# Reading a nanobody's interface with a TetR-family regulator

The target is a TetR-family transcriptional regulator from Christensenella, or possibly one domain of it: MAGRDTKTRIKEIGLNLFQERGFENVTINEICEQSGINKHTFYYYFKSKDELLKDFYELPYDIGTEYFVQILNAENYVEQLLLSYNPFLEHISESGTEIARQLFIKNLNCDVGTFRINEKRGAMMQMQCDIIGKGQKAGEIRNSSDAQMLCALVHQTFMSTSFAWVMSDGSFDFAKVIRTEVEVLLDVKPELRKGDKIDIGAIWKNIKGSDRRKRHMEAREKHARHRRERETDQ

The starting binder is a nanobody (VHH): QVQLVESGGGLVQPGGRLRLSCAASGFAGLPGLMQWYRQSPGTERELVAAIRLLDNSTDYGDSVKGRFTISRDNAKTTVYLEMNSLKPEDTATYYCSARYKKVEYWGRGTQVTVSS

Computed backbone of the complex, before any changes:
């Protein structure tokens, strides 16, 4: 890759600081110091600290023809369904826990509509319901409940597990947990299951704030040490 | 300060083995895709292997299927390329890449030389 422009570099630095120290604990001054810029340069590119997160508040609508073909070529309908959800899961995973935390907060405050179903997401959800129905007919999905109900429950399952992942500061592999949960919920034919046995009760018992605070404090100390080292070298 | 650091390259005899590593740091979250490419002088970069970090699904270039294996450390953003049954035509600079929020990031590469 050619060198990155100033706007992109500032954004990368800011997002990394948010993940290391928590969005609420990072100031624009700190982003400027790490970026080697002044506040006027920052405000030339971004109106606020929150604007750095703008691209994370919208789910991807367009999965592209190539990925759609990949879904259709999956080995069975259960794998088709899981692949169809992967763009959402990748979005959350790429956000990291601190940015995903802000995404949930913004939605709870009704400031954005990340999880609302619109016409484009409605078409995707209908495809997912159709995949479930085909999986039921093929005997791959043994839960005989209404396919639209199961599709809604699958959606709610990964919303809830993603939320727990954020609350636990990323303490478990949420994609692996979601696979097991979906396989259980849909009563997937045993021969097709790829998920591990997971103690979901242990996941909820481990949701604590202390690990997050410790991680933020360690990152704060690291940043202060590097700042002192730069000042000494000058 | 996104960094991708490759290691594990070197000189090896035909039929030998090597294991490459790519350590990624500075990403706010998990990159969606990590890949190995290779390039010999005067040629275009060729895809060798890819892994989606979300579910560990993999893909391989035709010339390396069955001989190379891509994998990752689930606890860290590090990917590996296990190279078996190496051939002189595998001689190249091997590059790690990561795709994060639709942007492609590249390492500096590590040299693999297969010769007698």

The site is mostly helical. The binder's loops CDR1, CDR2 and CDR3 meet a stretch of the target from Asn86 to Glu94, along with Arg4, Glu12, Leu15, Phe56 and Ala175. Numbering runs sequentially along each chain and follows no antibody scheme. All structures and binding effects here are computed, not measured, so they may be mistaken.

## CDR1 and CDR2 along the Asn86–Glu94 stretch

The binder's Gly32, in CDR1, hydrogen-bonds through its backbone to the target's Glu94. Would you keep the G32Y variant or drop it?

Drop it; predicted binding suffers badly. The variant has no reliable modelled pose, so its contacts are unknown. A large aromatic ring probably cannot fit where the backbone runs so close to the target.

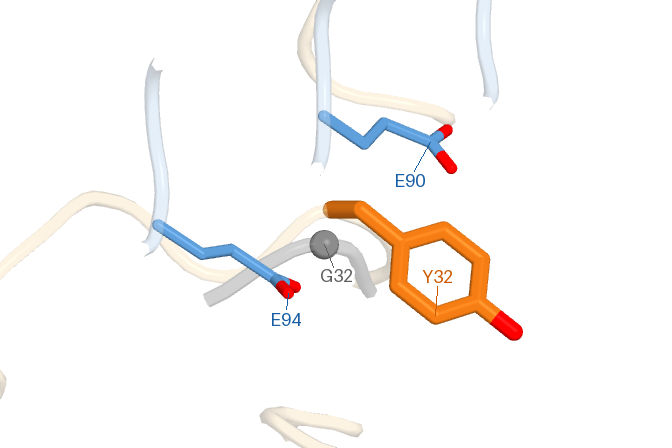
G32Y beside the target's Glu90 and Glu94, with the old side chain gray, the new one orange and target residues blue. These views use one predicted model apiece and draw its polar contacts as dashes; the discussion ignores those that don't recur across predictions.

The binder's Leu54, in CDR2, rests against the target's Asn86, Leu89, Glu90 and Ala175. Should L54K go into an affinity-maturation round?

No; it is predicted to undermine binding severely, and its placement is uncertain. Although Glu90 offers an opposite charge, Leu89 and Ala175 are nonpolar, and burying a lysine beside them is likely to be costly.

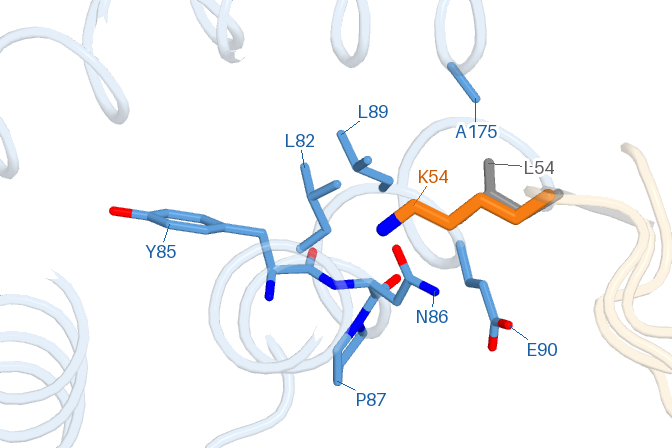
L54K laid onto the earlier design's pose, with target residues including Asn86, Leu89, Glu90 and Ala175.

Is L54T, which replaces the same leucine on the same patch, predicted to improve on the best design so far?

No, it is a step backward, though a smaller one than lysine. No dependable pose emerges. Threonine is shorter and carries a hydroxyl, so it probably covers less of the nonpolar surface.

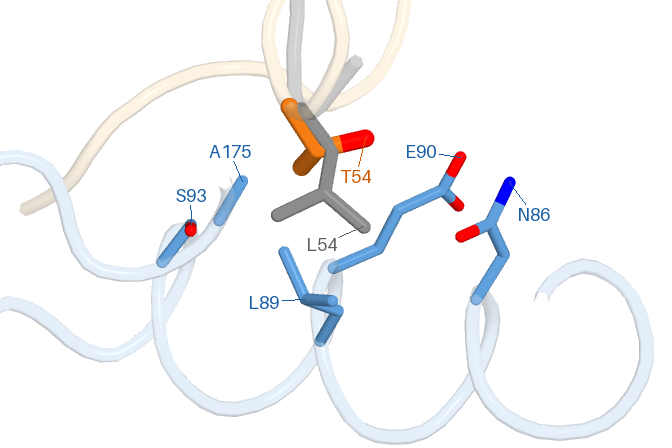
L54T with the target's Asn86, Leu89, Glu90, Ser93 and Ala175.

L54H puts a ring where that leucine meets Leu89 and Ala175. Would you keep it or drop it?

Drop it; computed binding falls sharply, and the complex cannot be modelled with confidence. Flat, polar histidine seems a poor substitute for a branched hydrocarbon.

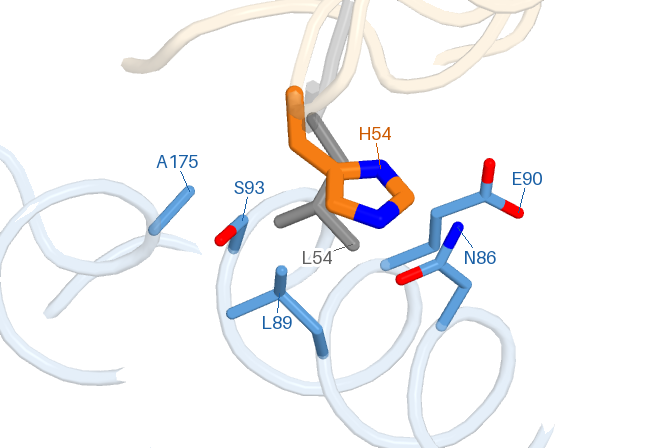
L54H with the target's Asn86, Leu89, Glu90, Ser93 and Ala175.

The binder's Gly29, in CDR1, shares a backbone-to-backbone hydrogen bond with the target's Glu94. Should G29N go forward into maturation?

No; it is expected to weaken binding greatly. With no trustworthy pose to inspect, the cause is a guess: the loop may need glycine's flexibility or small size to approach the helix.

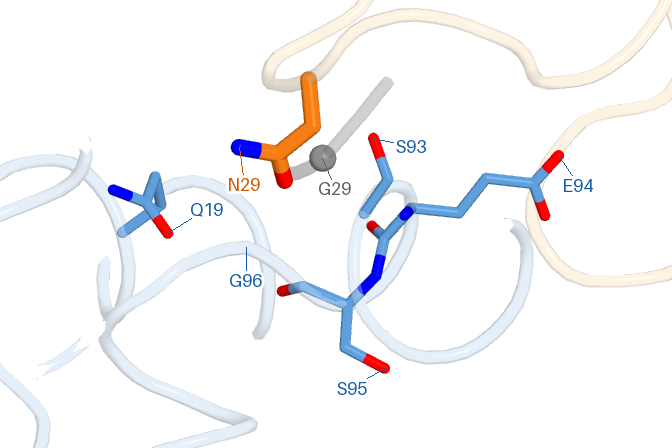
G29N near the target's Gln19, Ser93, Glu94, Ser95 and Gly96.

## CDR3, CDR1 and the target's N-terminal region

In CDR3, the binder's Val103 has no lasting target contact, while Tyr105 lies against the target's Arg4 and Glu12 and hydrogen-bonds to the latter. Are V103T and Y105A together predicted to be an improvement?

No, they are a step backward, and the binding geometry is unresolved. Losing the tyrosine's ring and hydroxyl is a plausible cause, but the trial cannot separate the two mutations.

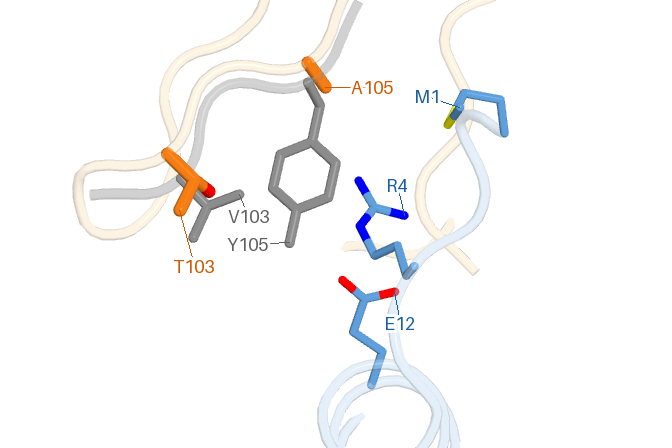
Y105A and V103T with the target's Met1, Arg4 and Glu12.

The binder's Ala28, in CDR1, touches the target's Leu15. Would you keep the A28M variant or drop it?

Drop it; predicted binding suffers. Met28 still meets Leu15 but finds no new partner, and the binder's Tyr105 loses its hydrogen bond to the target's Glu12. The longer side chain may nudge the nanobody out of position.

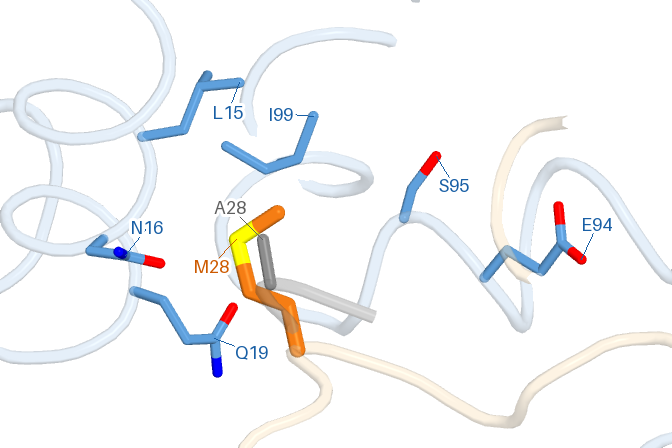
A28M with target residues including Leu15, Asn16, Gln19 and Ile99.

G32K changes the glycine whose backbone bonds to the target's Glu94, and Y105M changes the tyrosine against its Arg4 and Glu12. Should this pair go into maturation?

No; the predicted loss of binding is large, and no convincing pose is found. Lysine may crowd position 32 despite the nearby glutamates, and methionine lacks tyrosine's hydroxyl. Either or both could be responsible.

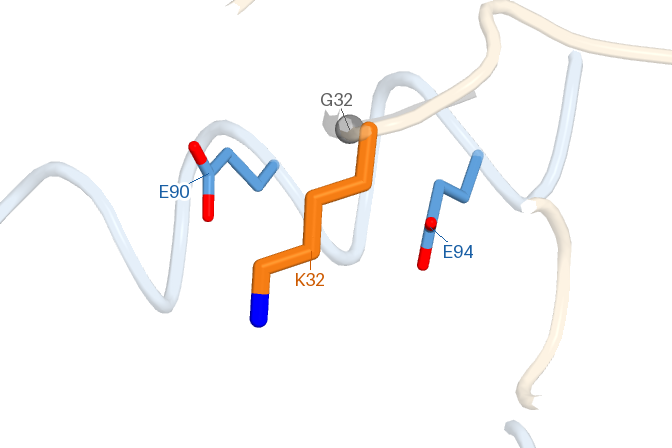
G32K, one of the two mutations, beside the target's Glu90 and Glu94.

## CDR2 and CDR3 around Glu90 and Glu94

The binder's Arg52, in CDR2, forms a salt bridge with the target's Glu90. Is R52H predicted to improve on the best design so far?

No, it is a long step backward, with no secure placement on the target. Histidine is shorter and mostly uncharged at neutral pH, so it probably cannot sustain the salt bridge.

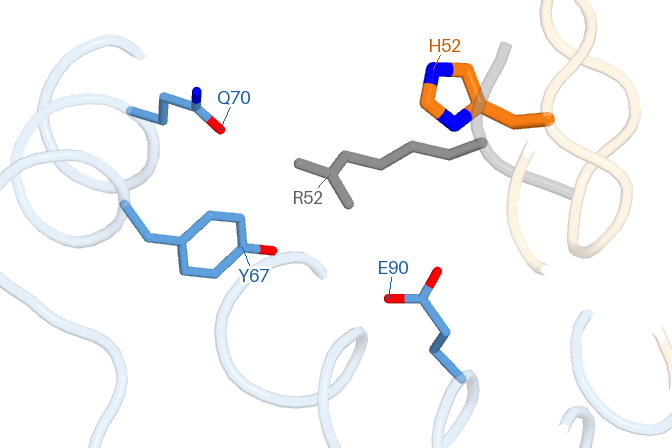
R52H with the target's Tyr67, Gln70 and Glu90.

The binder's Leu54 sits on the target's Asn86, Leu89, Glu90 and Ala175. Its Lys101, in CDR3, touches Phe56 and Glu94, hydrogen-bonds to His91, and bonds to Glu94 through its backbone. Would you keep or drop a variant with L54I and K101Q?

Keep it; predicted binding improves, and both mutations enter the best design so far. Ile54 retains Leu89, Glu90 and Ala175 but leaves Asn86. Gln101 keeps the Phe56 contact and the backbone bond to Glu94, and trades His91 for a hydrogen bond to the target's Lys11. Isoleucine preserves the branched hydrocarbon, and neutral glutamine may sit more comfortably near Lys11, but neither can be credited alone.

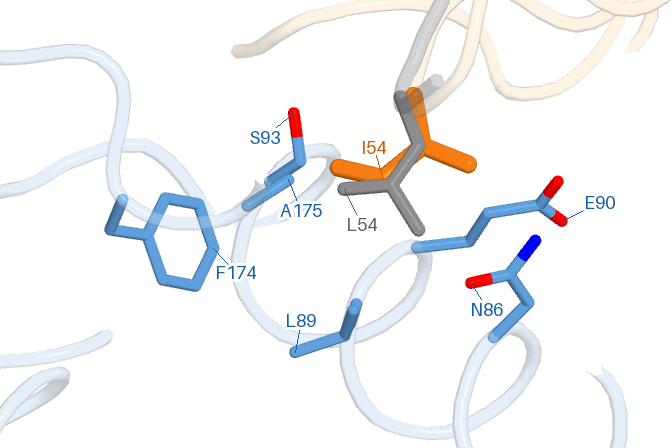
L54I, one of the two mutations, with target residues including Asn86, Leu89, Glu90 and Ala175.

## CDR1 at Ser93 and Glu94

The binder's Leu30, in CDR1, leans on the target's Ser93, and their backbones share a hydrogen bond. Should L30Q go into maturation?

Yes; it is predicted to boost binding and is carried forward. Gln30 keeps both interactions and adds another hydrogen bond to Ser93. An amide probably suits this polar neighbor better than leucine does.

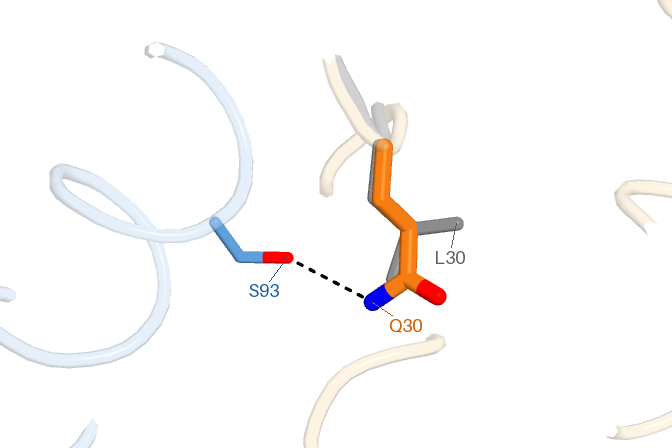
L30Q beside the target's Ser93.

The binder's Gly32 still bonds to the target's Glu94 through its backbone. Is G32S predicted to improve on the best design so far?

Yes, it is an improvement and is retained. Ser32 preserves the backbone bond, adds a side-chain hydrogen bond to Glu94 and nestles against Glu90. The binder's Arg99 also gains a salt bridge with the target's Glu66. Serine seems small enough for a space that may exclude tyrosine and lysine, while offering the glutamate a hydroxyl.

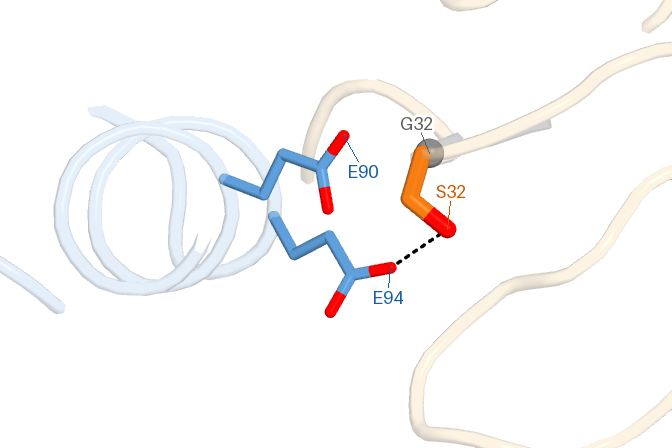
G32S beside the target's Glu90 and Glu94.

## The CDR3 tyrosines and the Leu89 patch

The binder's Ile54 contacts the target's Leu89, Glu90 and Ala175, while Tyr100, in CDR3, lies against Glu94 and hydrogen-bonds to its backbone. Would you keep or drop a variant with I54F and Y100N?

Drop it; modelled binding suffers heavily. Phe54 additionally reaches the target's Phe174, and Asn100 touches Glu94 without the hydrogen bond. The binder's Gly29 and Ser32 gain contacts with Glu94, but Gln30 no longer presses against Ser93, and Arg52 loses a salt bridge to Glu66 and a hydrogen bond to Tyr67 that it has in the best design so far. The bulkier ring may shift CDR2, or the missing tyrosine may loosen CDR3; the trial cannot say which.

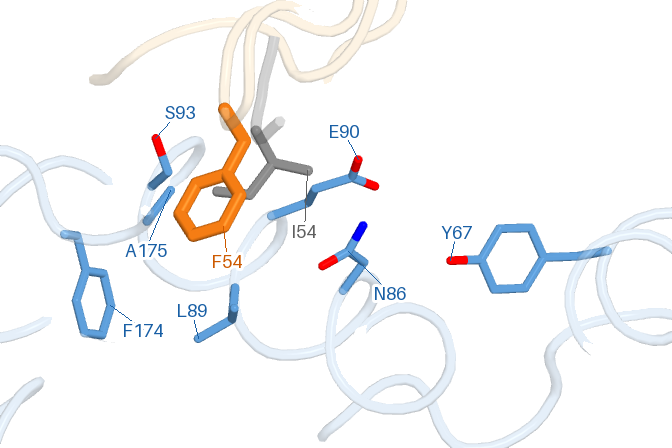
I54F, one of the two mutations, with target residues including Tyr67, Leu89, Glu90, Phe174 and Ala175.

Y100A replaces the tyrosine bonded to the target's Glu94 backbone, and Y105L the one against its Arg4 and Glu12. Should the pair go into maturation?

No; it is predicted to undermine binding severely. Ala100 touches Glu94 but makes no hydrogen bond, and Leu105 has no persistent contact. The binder's Gly26 gains a backbone bond to the target's Asn16, and Gly29 and Ser32 gain contacts with Glu94. These apparently cannot make up for two lost tyrosines, whose separate contributions remain unknown.

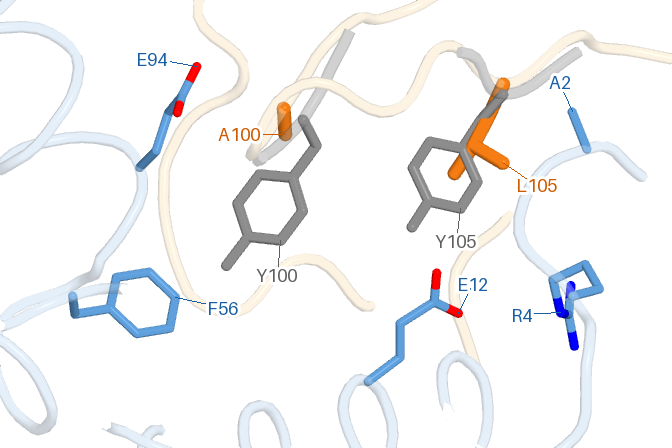
Y105L and Y100A with target residues including Arg4, Glu12, Phe56 and Glu94.

## What this target wants

The best design overall carries L30Q, G32S, L54I and K101Q. It has a confidently modelled interface and is predicted to bind far better than the start.

Its sequence is: QVQLVESGGGLVQPGGRLRLSCAASGFAGQPSLMQWYRQSPGTERELVAAIRLIDNSTDYGDSVKGRFTISRDNAKTTVYLEMNSLKPEDTATYYCSARYQKVEYWGRGTQVTVSS

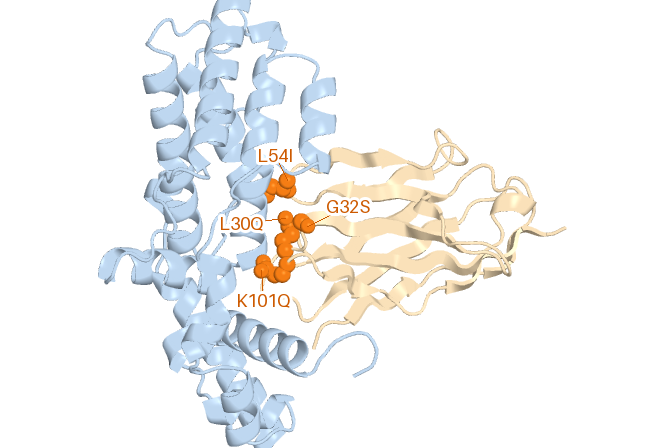
The whole final complex, with the target pale blue, the binder pale orange and the side chains that differ from the start as orange spheres.

The predictions favor a binder that supplies hydrogen bonds to the target's Ser93 and Glu94. Gln30 serves Ser93, while Ser32, Tyr100 and Gln101 converge on Glu94; in the final model, Gln101 bonds there instead of to Lys11. Positive charge suits the neighboring acids, with the binder's Arg52 pairing with Glu66 and Glu90, and Arg99 with Glu66.

At binder position 54, the predictions favor a branched hydrocarbon, isoleucine or leucine, against the target's Leu89 and Ala175. They also favor keeping Ala28 and Gly29 small, and retaining Tyr100 and Tyr105, although those tyrosines are only ever replaced alongside another mutation.

The predictions argue against bulk at positions 28 and 32, asparagine at 29, histidine at 52, and polar or charged side chains at 54. Phenylalanine at 54 is also suspect, though it is not tested alone.